# Designing a minibinder for inosine-5'-monophosphate dehydrogenase

Target, from the *Dissulfuribacter thermophilus* enzyme: MGVGEICNREVVIVAPEESVLTATRLMKNHSVGCLVVIKDERPVGILTDRDIAIRVVASSLNPEQTIVQEVMSSKLVKIREDQGIGDTIRLMRSASVRRIPVVSDKDDSLVGIITLDDLLDLIAEEMDELVKLIRRQQAQSFRV

Starting binder: GEEEEEEEEEEEEKKERRELIIEAMERLGEFMEEIKDELNKEEFKKLLKALKKLGRVLKKRDPEFYKEYVDLFGKYEAKLKAAIEEADQ

Co-folded model of the target and the binder:
Amino acid sequence: MGVGEICNREVVIVAPEESVLTATRLMKNHSVGCLVVIKDERPVGILTDRDIAIRVVASSLNPEQTIVQEVMSSKLVKIREDQGIGDTIRLMRSASVRRIPVVSDKDDSLVGIITLDDLLDLIAEEMDELVKLIRRQQAQSFRV
Amino acid sequence: GEEEEEEEEEEEEKKERRELIIEAMERLGEFMEEIKDELNKEEFKKLLKALKKLGRVLKKRDPEFYKEYVDLFGKYEAKLKAAIEEADQ
Repeated sequence: MGVGEICNREVVIVAPEESVLTATRLMKNHSVGCLVVIKDERPVGILTDRDIAIRVVASSLNPEQTIVQEVMSSKLVKIREDQGIGDTIRLMRSASVRRIPVVSDKDDSLVGIITLDDLLDLIAEEMDELVKLIRRQQAQSFRV
Repeated sequence: GEEEEEEEEEEEEKKERRELIIEAMERLGEFMEEIKDELNKEEFKKLLKALKKLGRVLKKRDPEFYKEYVDLFGKYEAKLKAAIEEADQ
């Protein structure tokens, strides 16, 4: 099972040329703290509300005059849709991130985003499915 | 005979199930070691609940396998309990 099958496909995106003001409003309107920055259908960076607070507000930059590309985290960490959960966990640890863009195996286009919460839910659900499997065999033993 | 074939199929299904359980526990172990500092108390409780449920059902239905891995179940339960207690501090 690849992470493309479990990732969240409803991702809020922004172009690198958009103003930080527009990006901040996207975060507000969609209730997200993170945008994937897209150029030519490919992720090129991530912009977080922390980036805005530290790199724009704390630096007294004008959000209307500052563009996303200037303040985004351009050291992109991404994972392919056919990669597994183990690879994703190791990448989250090594890069110290709780979320990673998932890209197409074919052309690196954005497929979705995978988060630490998604992996947690999957691990717990996997154990619940194993319990159901064991219980089905038990139920078959008791049928008359 | 057919009884030997049925017994062999049941052992193969049990082996496959055991492999899935081992993989799930290894994934939990990696998750705990790699990113435990990124989880909150409720997330640890969710994992602990799932692990304890699996252990209880497995102990009843496949006690030989459970007995072989009881230390691993105990290790992860203890790690999750300790993580929950640390989140309370």

The binder's first two helices and their connecting loop cover a mostly helical target surface. Its hydrophobic stripe includes Ile89, Leu116, Leu120, Ile123, Met127, Leu130, Val131 and Ile134, bordered by charged residues. Below, residues numbered 85 or higher are the target's, and lower numbers are the binder's.

Every structure and outcome here is computed, with no affinity measurements behind it. Each design mutates the incumbent, the best binder so far, and is compared with it.

## Design 1

What does Arg17Leu/Lys46Tyr do, with one mutation in each helix?

Prediction: Affinity is expected to rise, making this the incumbent. Leu17 gives up arginine's hydrogen bond to Gln137 but still touches Leu133 and Ile134. Tyr46 trades a salt bridge with Asp121 for a hydrogen bond and adds contact with Leu120. Both plausibly suit the hydrophobic stripe, though their contributions cannot be separated.

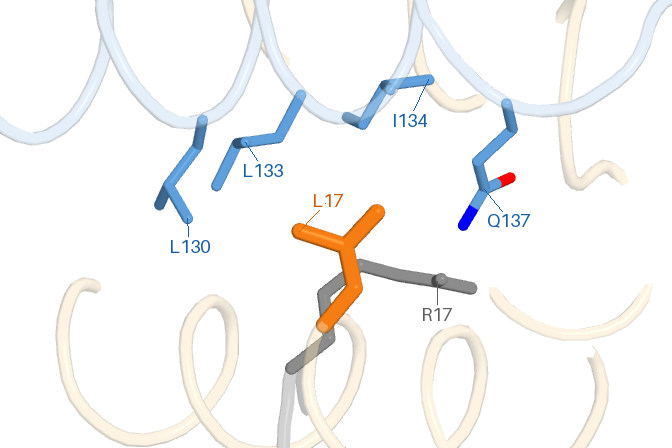
Arg17Leu beside Leu133, Ile134 and Gln137, with old side chains gray, new ones orange and target residues blue. The close-ups each come from a single predicted structure, whose polar contacts are dashed; the discussion ignores those that don't recur across predictions.

## Design 2

How does Asn40Asp/Val57Leu fare, in the loop and second helix?

Prediction: The effect is strongly negative, and the binder cannot be placed reliably. Asn40 only grazed Arg98, whereas Val57 nestled among Val131, Ile134 and Arg135, making it the likelier sensitive position.

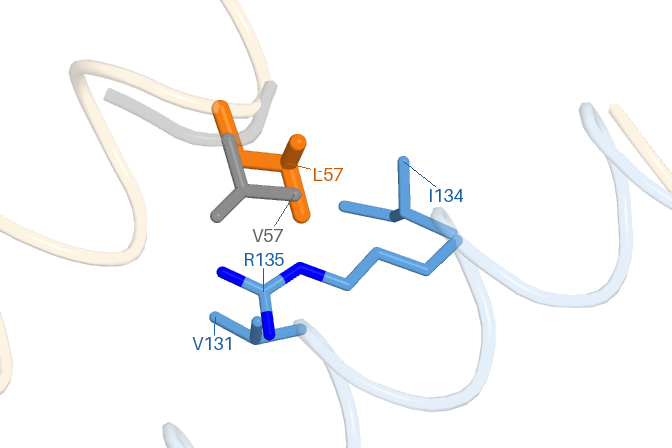
Val57Leu with Val131, Ile134 and Arg135.

## Design 3

What about Ala24Glu/Arg61Met, which adds one charge and removes another?

Prediction: Expected affinity falls. Glu24 reaches Met127 and Leu130 but brings its negative charge near Glu126. Met61 keeps contact with Ile134 while losing arginine's hydrogen bond to the Arg135 backbone. Either cost could outweigh a new Lys53–Asp128 salt bridge.

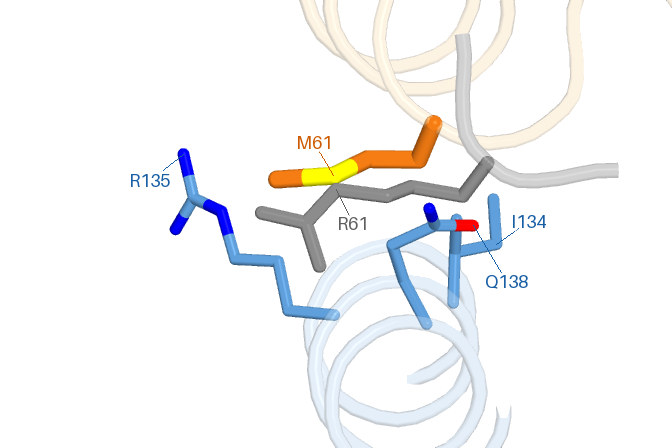
Arg61Met with Ile134, Arg135 and Gln138.

## Design 4

What follows when Leu39Met/Leu54Tyr replaces two interface leucines?

Prediction: The pair is expected to hurt badly, leaving the binding mode uncertain. In the loop, Leu39 covered Leu116 and Leu120; in the second helix, Leu54 met Met127, Leu130 and Val131. Flexible methionine or bulky tyrosine may fit these patches less well.

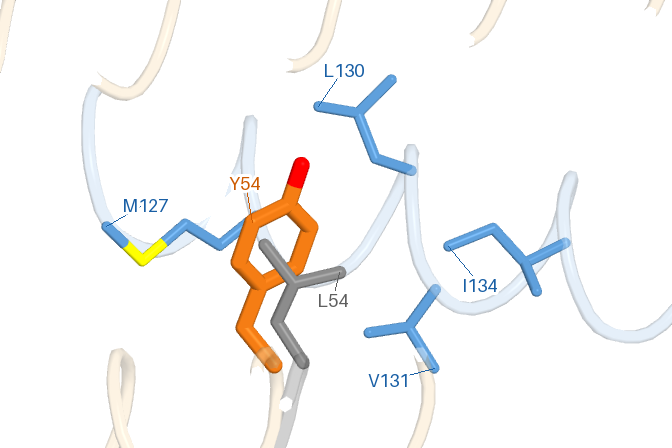
Leu54Tyr with Met127, Leu130, Val131 and Ile134.

## Design 5

How does the complex respond to Glu30Gln/Asn40Trp?

Prediction: It is expected to be greatly destabilized, and no dependable arrangement emerges. Neutral glutamine cannot preserve Glu30's salt bridge from the first helix to Arg90. Tryptophan might also disturb the loop near Arg98.

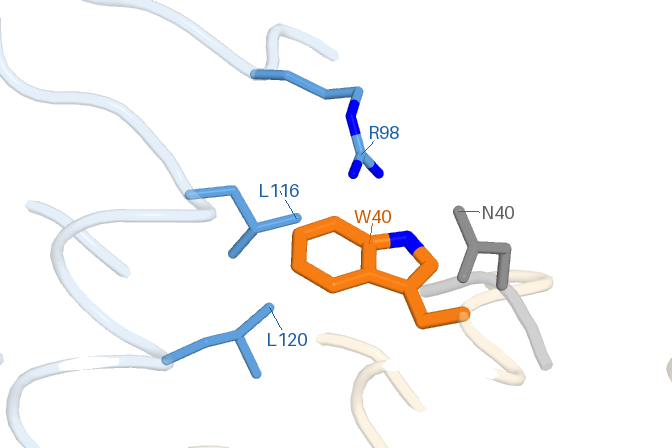
Asn40Trp laid onto the incumbent's pose, near Arg98, Leu116 and Leu120.

## Design 6

Where does Leu17Ser/Leu28Met/Leu39Val/Leu54Phe lead?

Prediction: Computed affinity drops sharply, with the binder's position unresolved. Leu28 only brushed Ile123, but the other leucines covered hydrophobic patches. Serine and valine offer less surface, and phenylalanine changes the shape facing Leu130. Any of these could contribute.

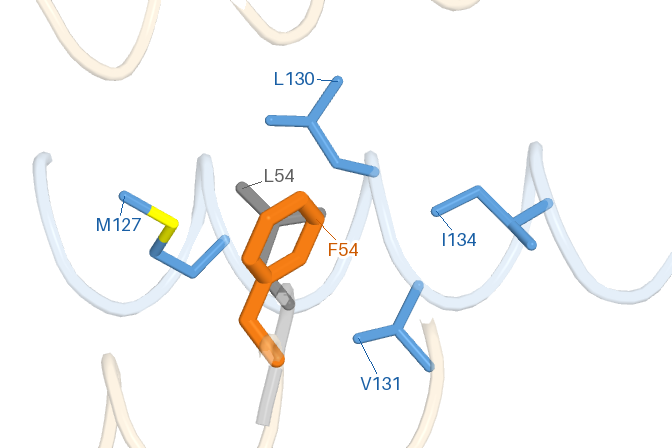
Leu54Phe with Met127, Leu130, Val131 and Ile134.

## Design 7

What happens with Arg27Thr/Val57Leu?

Prediction: The pair is expected to reduce affinity severely, and no trustworthy complex results. Short, neutral threonine cannot reproduce Arg27's salt bridge from the first helix to Glu126. Val57Leu has now accompanied two large setbacks, although never alone.

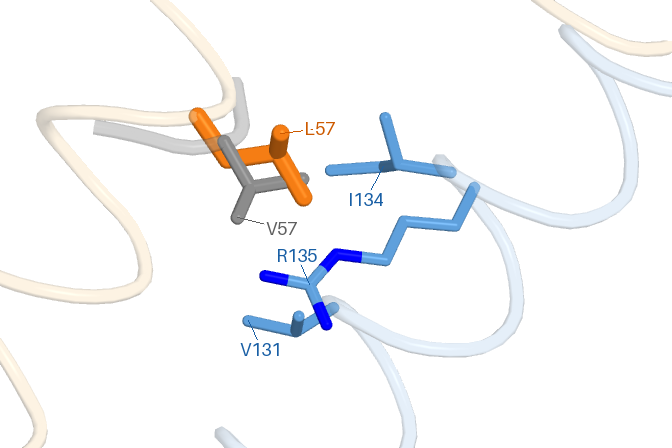
Val57Leu near Val131, Ile134 and Arg135.

## Design 8

What comes of adding a ring to each helix with Leu28Phe/Leu51Tyr?

Prediction: The pair is expected to enhance affinity, and this becomes the incumbent. Phe28 rests against Ile123 and Met127, where leucine hardly reached, while Tyr51 touches Met127 more lightly than leucine did. Lys53 also gains a salt bridge to Asp128. Fuller hydrophobic coverage may help, but no mutation is isolated.

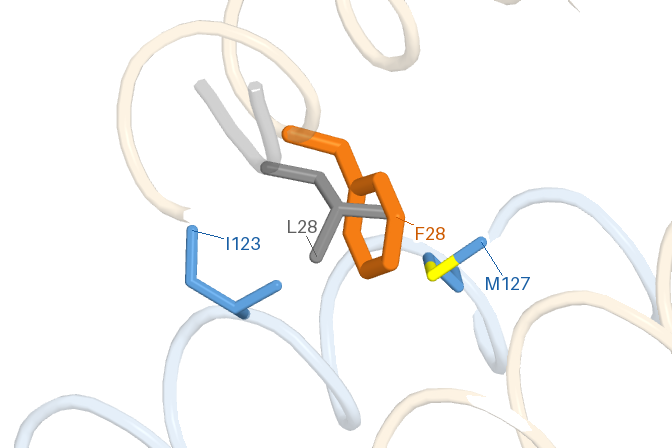
Leu28Phe with Ile123 and Met127.

## Design 9

How does Ile35Phe/Leu39Pro/Ala50Val/Arg61Leu compare?

Prediction: The effect is heavily negative, with no reliable placement. Ile35 and Leu39 both touched Leu116, and a ring beside a backbone-constraining proline could distort that corner. Valine adds bulk near Met127, while Leu61 cannot offer arginine's side-chain hydrogen bonding.

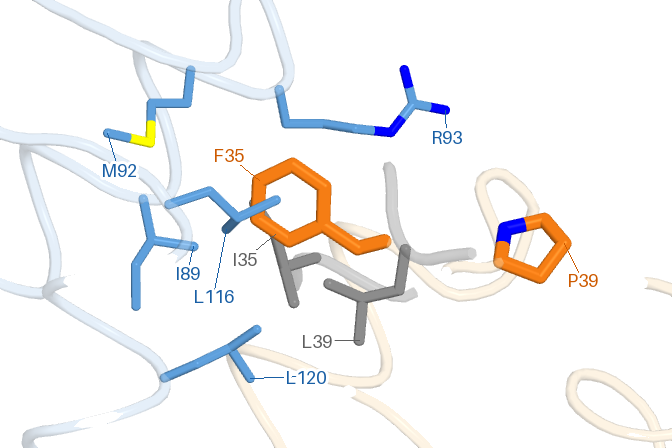
Ile35Phe and Leu39Pro with Ile89, Met92, Arg93, Leu116 and Leu120.

## Design 10

What if Phe31Ala/Ala50Lys shrinks one side chain and lengthens another?

Prediction: Modelled affinity falls. In the first helix, Phe31 spanned Ile89, Leu119, Leu120 and Ile123; alanine retains only Ile123. Lys50 reaches Ala124 and Met127 and pairs with Asp128, but Lys53 loses that same partner. The exchange probably cannot repay the lost hydrophobic contact.

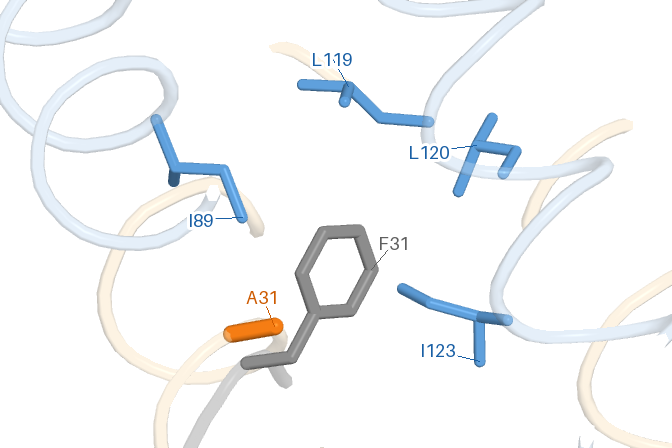
Phe31Ala with Ile89, Leu119, Leu120 and Ile123.

## Design 11

What does Glu43Lys/Lys45Leu do early in the second helix?

Prediction: It is expected to destabilize the complex substantially. Lys43 removes a like-charge pairing with Asp117 and bridges to Asp121, but forfeits glutamate's salt bridge to Arg98. Ile35 also loses Ile89, and Leu39 loses Leu116, suggesting that the old bridge helps seat this end. Position 45 makes no lasting target contact either way.

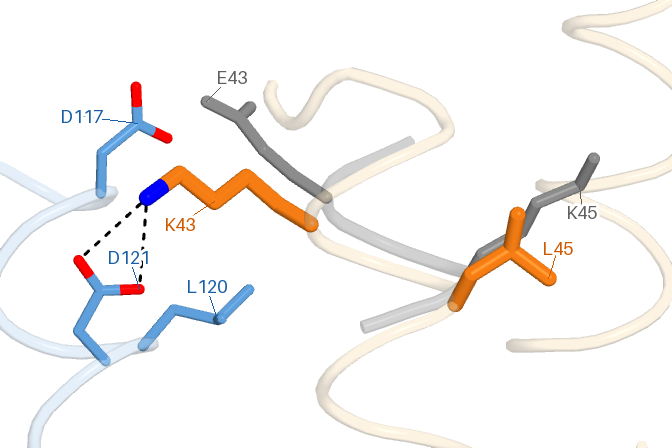
Glu43Lys/Lys45Leu with Asp117, Leu120 and Asp121, the old binder laid onto the new pose.

## Design 12

How does Leu39Phe/Tyr46Leu turn out?

Prediction: Expected affinity falls steeply. Phe39 keeps Leu116 but loses Leu120. Leu46 keeps Leu120 but loses Ala124 and, lacking a hydroxyl, the hydrogen bond to Asp121. Hydrophobicity alone seems insufficient here.

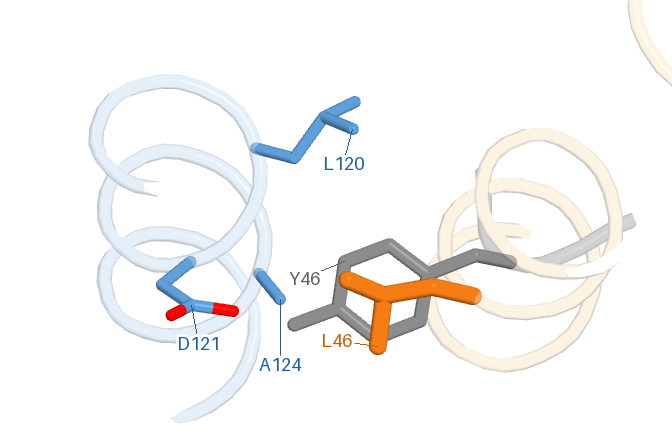
Tyr46Leu with Leu120, Asp121 and Ala124.

## Design 13

What results from Leu17Phe/Arg27His in the first helix?

Prediction: The pair is expected to hurt considerably. Phe17 holds Leu133 but loses Ile134, and His27 touches Ile123 instead of bridging to Glu126. Ile21 and Ala24 lose contacts too, suggesting a less snug helix.

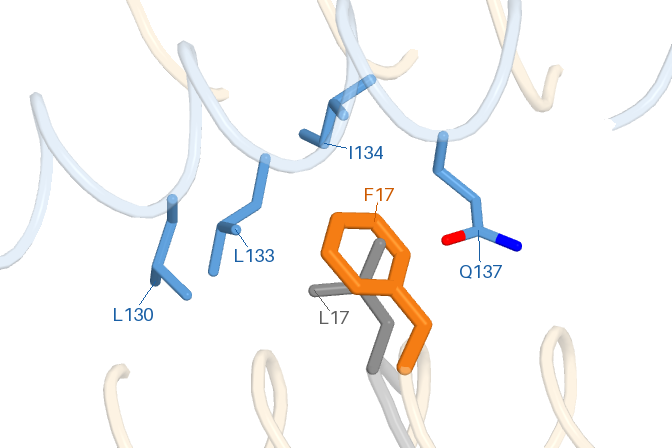
Leu17Phe with Leu130, Leu133, Ile134 and Gln137.

## Design 14

What is the effect of Glu10Thr/Val57Trp?

Prediction: Computed affinity declines. Thr10 loses a marginal contact with Ser141 at the interface's edge. Trp57 retains Val131 and Arg135 but loses Ile134, which may matter more. The contacts do not explain why this design suffers less than those carrying the smaller Leu57.

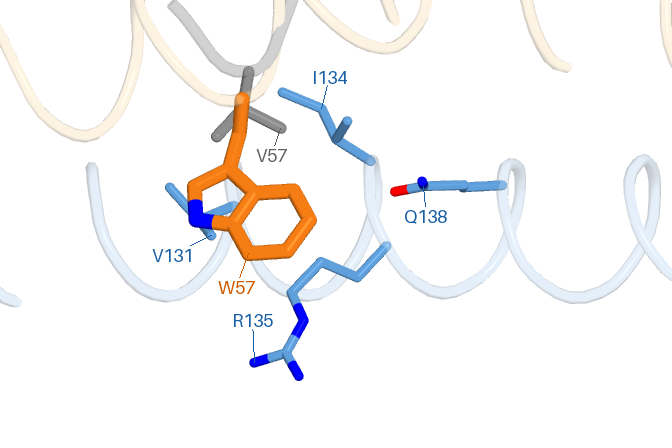
Val57Trp with Val131, Ile134, Arg135 and Gln138.

## Design 15

Where does Arg27Ile/Glu38Ala/Leu47Met/Arg61Tyr leave the interface?

Prediction: The complex is expected to be much less stable. Ile27 forfeits the Glu126 salt bridge, and Ala38 loses Arg93. Tyr61 loses Arg135, though its backbone hydrogen-bonds to Gln138. Met47 adds Ile123, apparently too little compensation.

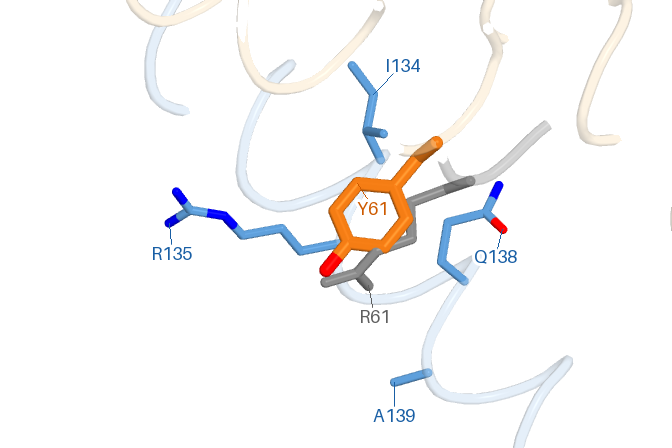
Arg61Tyr with Ile134, Arg135, Gln138 and Ala139.

## Design 16

What does Phe28Val/Glu38Met bring to the first helix?

Prediction: Expected affinity is essentially unchanged, so the incumbent stays. Val28 keeps Met127 but loses Ile123. Met38 adds hydrophobic contact with Met92 and Leu116, preserving the Arg93 contact and backbone hydrogen bond to Arg98. Gains and losses may cancel.

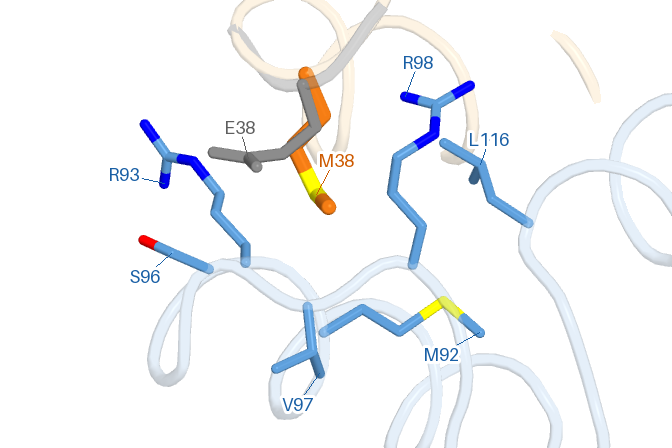
Glu38Met with Met92, Arg93, Arg98 and Leu116.

## Design 17

How does Lys14Gln/Phe28Ile/Phe31Trp/Glu38Met fare along the same helix?

Prediction: Modelled affinity rises, and this becomes the incumbent. Trp31 keeps Ile89 and Ile123 and reaches Ile85, giving up Leu119 and Leu120. Met38 again adds Met92 and Leu116. Ile28 only skims the target, and Gln14, like lysine, grazes Gln137. The smaller residue at 28 may accommodate tryptophan, but the credit belongs to the combination.

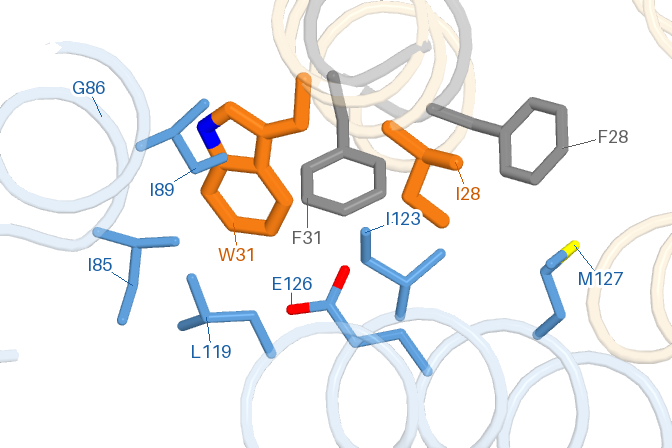
Phe31Trp and Phe28Ile with Ile85, Ile89, Ile123 and Met127.

## What this target wants

Design 17 is the best overall, with a confidently modelled interface and predicted affinity far above the starting binder's. It carries Lys14Gln/Arg17Leu/Leu28Ile/Phe31Trp/Glu38Met/Lys46Tyr/Leu51Tyr.

Final binder: GEEEEEEEEEEEEQKELRELIIEAMERIGEWMEEIKDMLNKEEFKYLLKAYKKLGRVLKKRDPEFYKEYVDLFGKYEAKLKAAIEEADQ

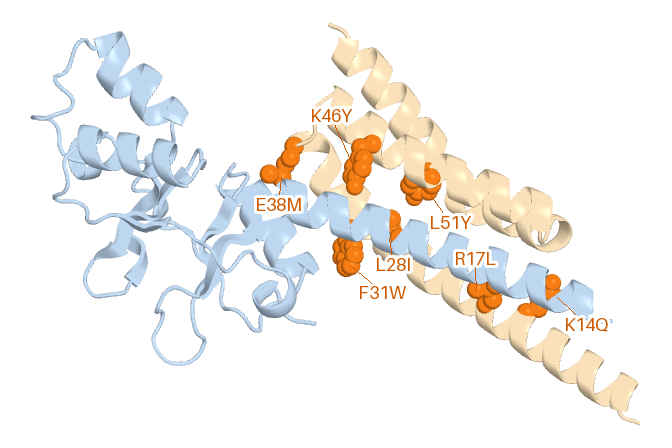
The final complex, target pale blue and binder pale orange, with side chains that differ from the start as orange spheres.

The predictions favor closely fitted hydrophobic coverage: a large aromatic at binder position 31 over Ile89 and Ile123, methionine at 38 near Met92, and aliphatic Leu17, Ile35, Leu39, Leu47, Leu54 and Val57 along the stripe. Position 28 accepts hydrophobic side chains of several shapes.

At the borders, they favor Arg27 facing Glu126, Glu43 facing Arg98, Tyr46 hydrogen-bonding to Asp121, and Arg61 near Arg135 and Gln138.

They discourage removing those polar partners, placing an acid beside Glu126, shrinking position 31 to alanine, or reshaping Leu39, Leu54 and Val57. Since mutations always came in groups, these preferences remain inferences.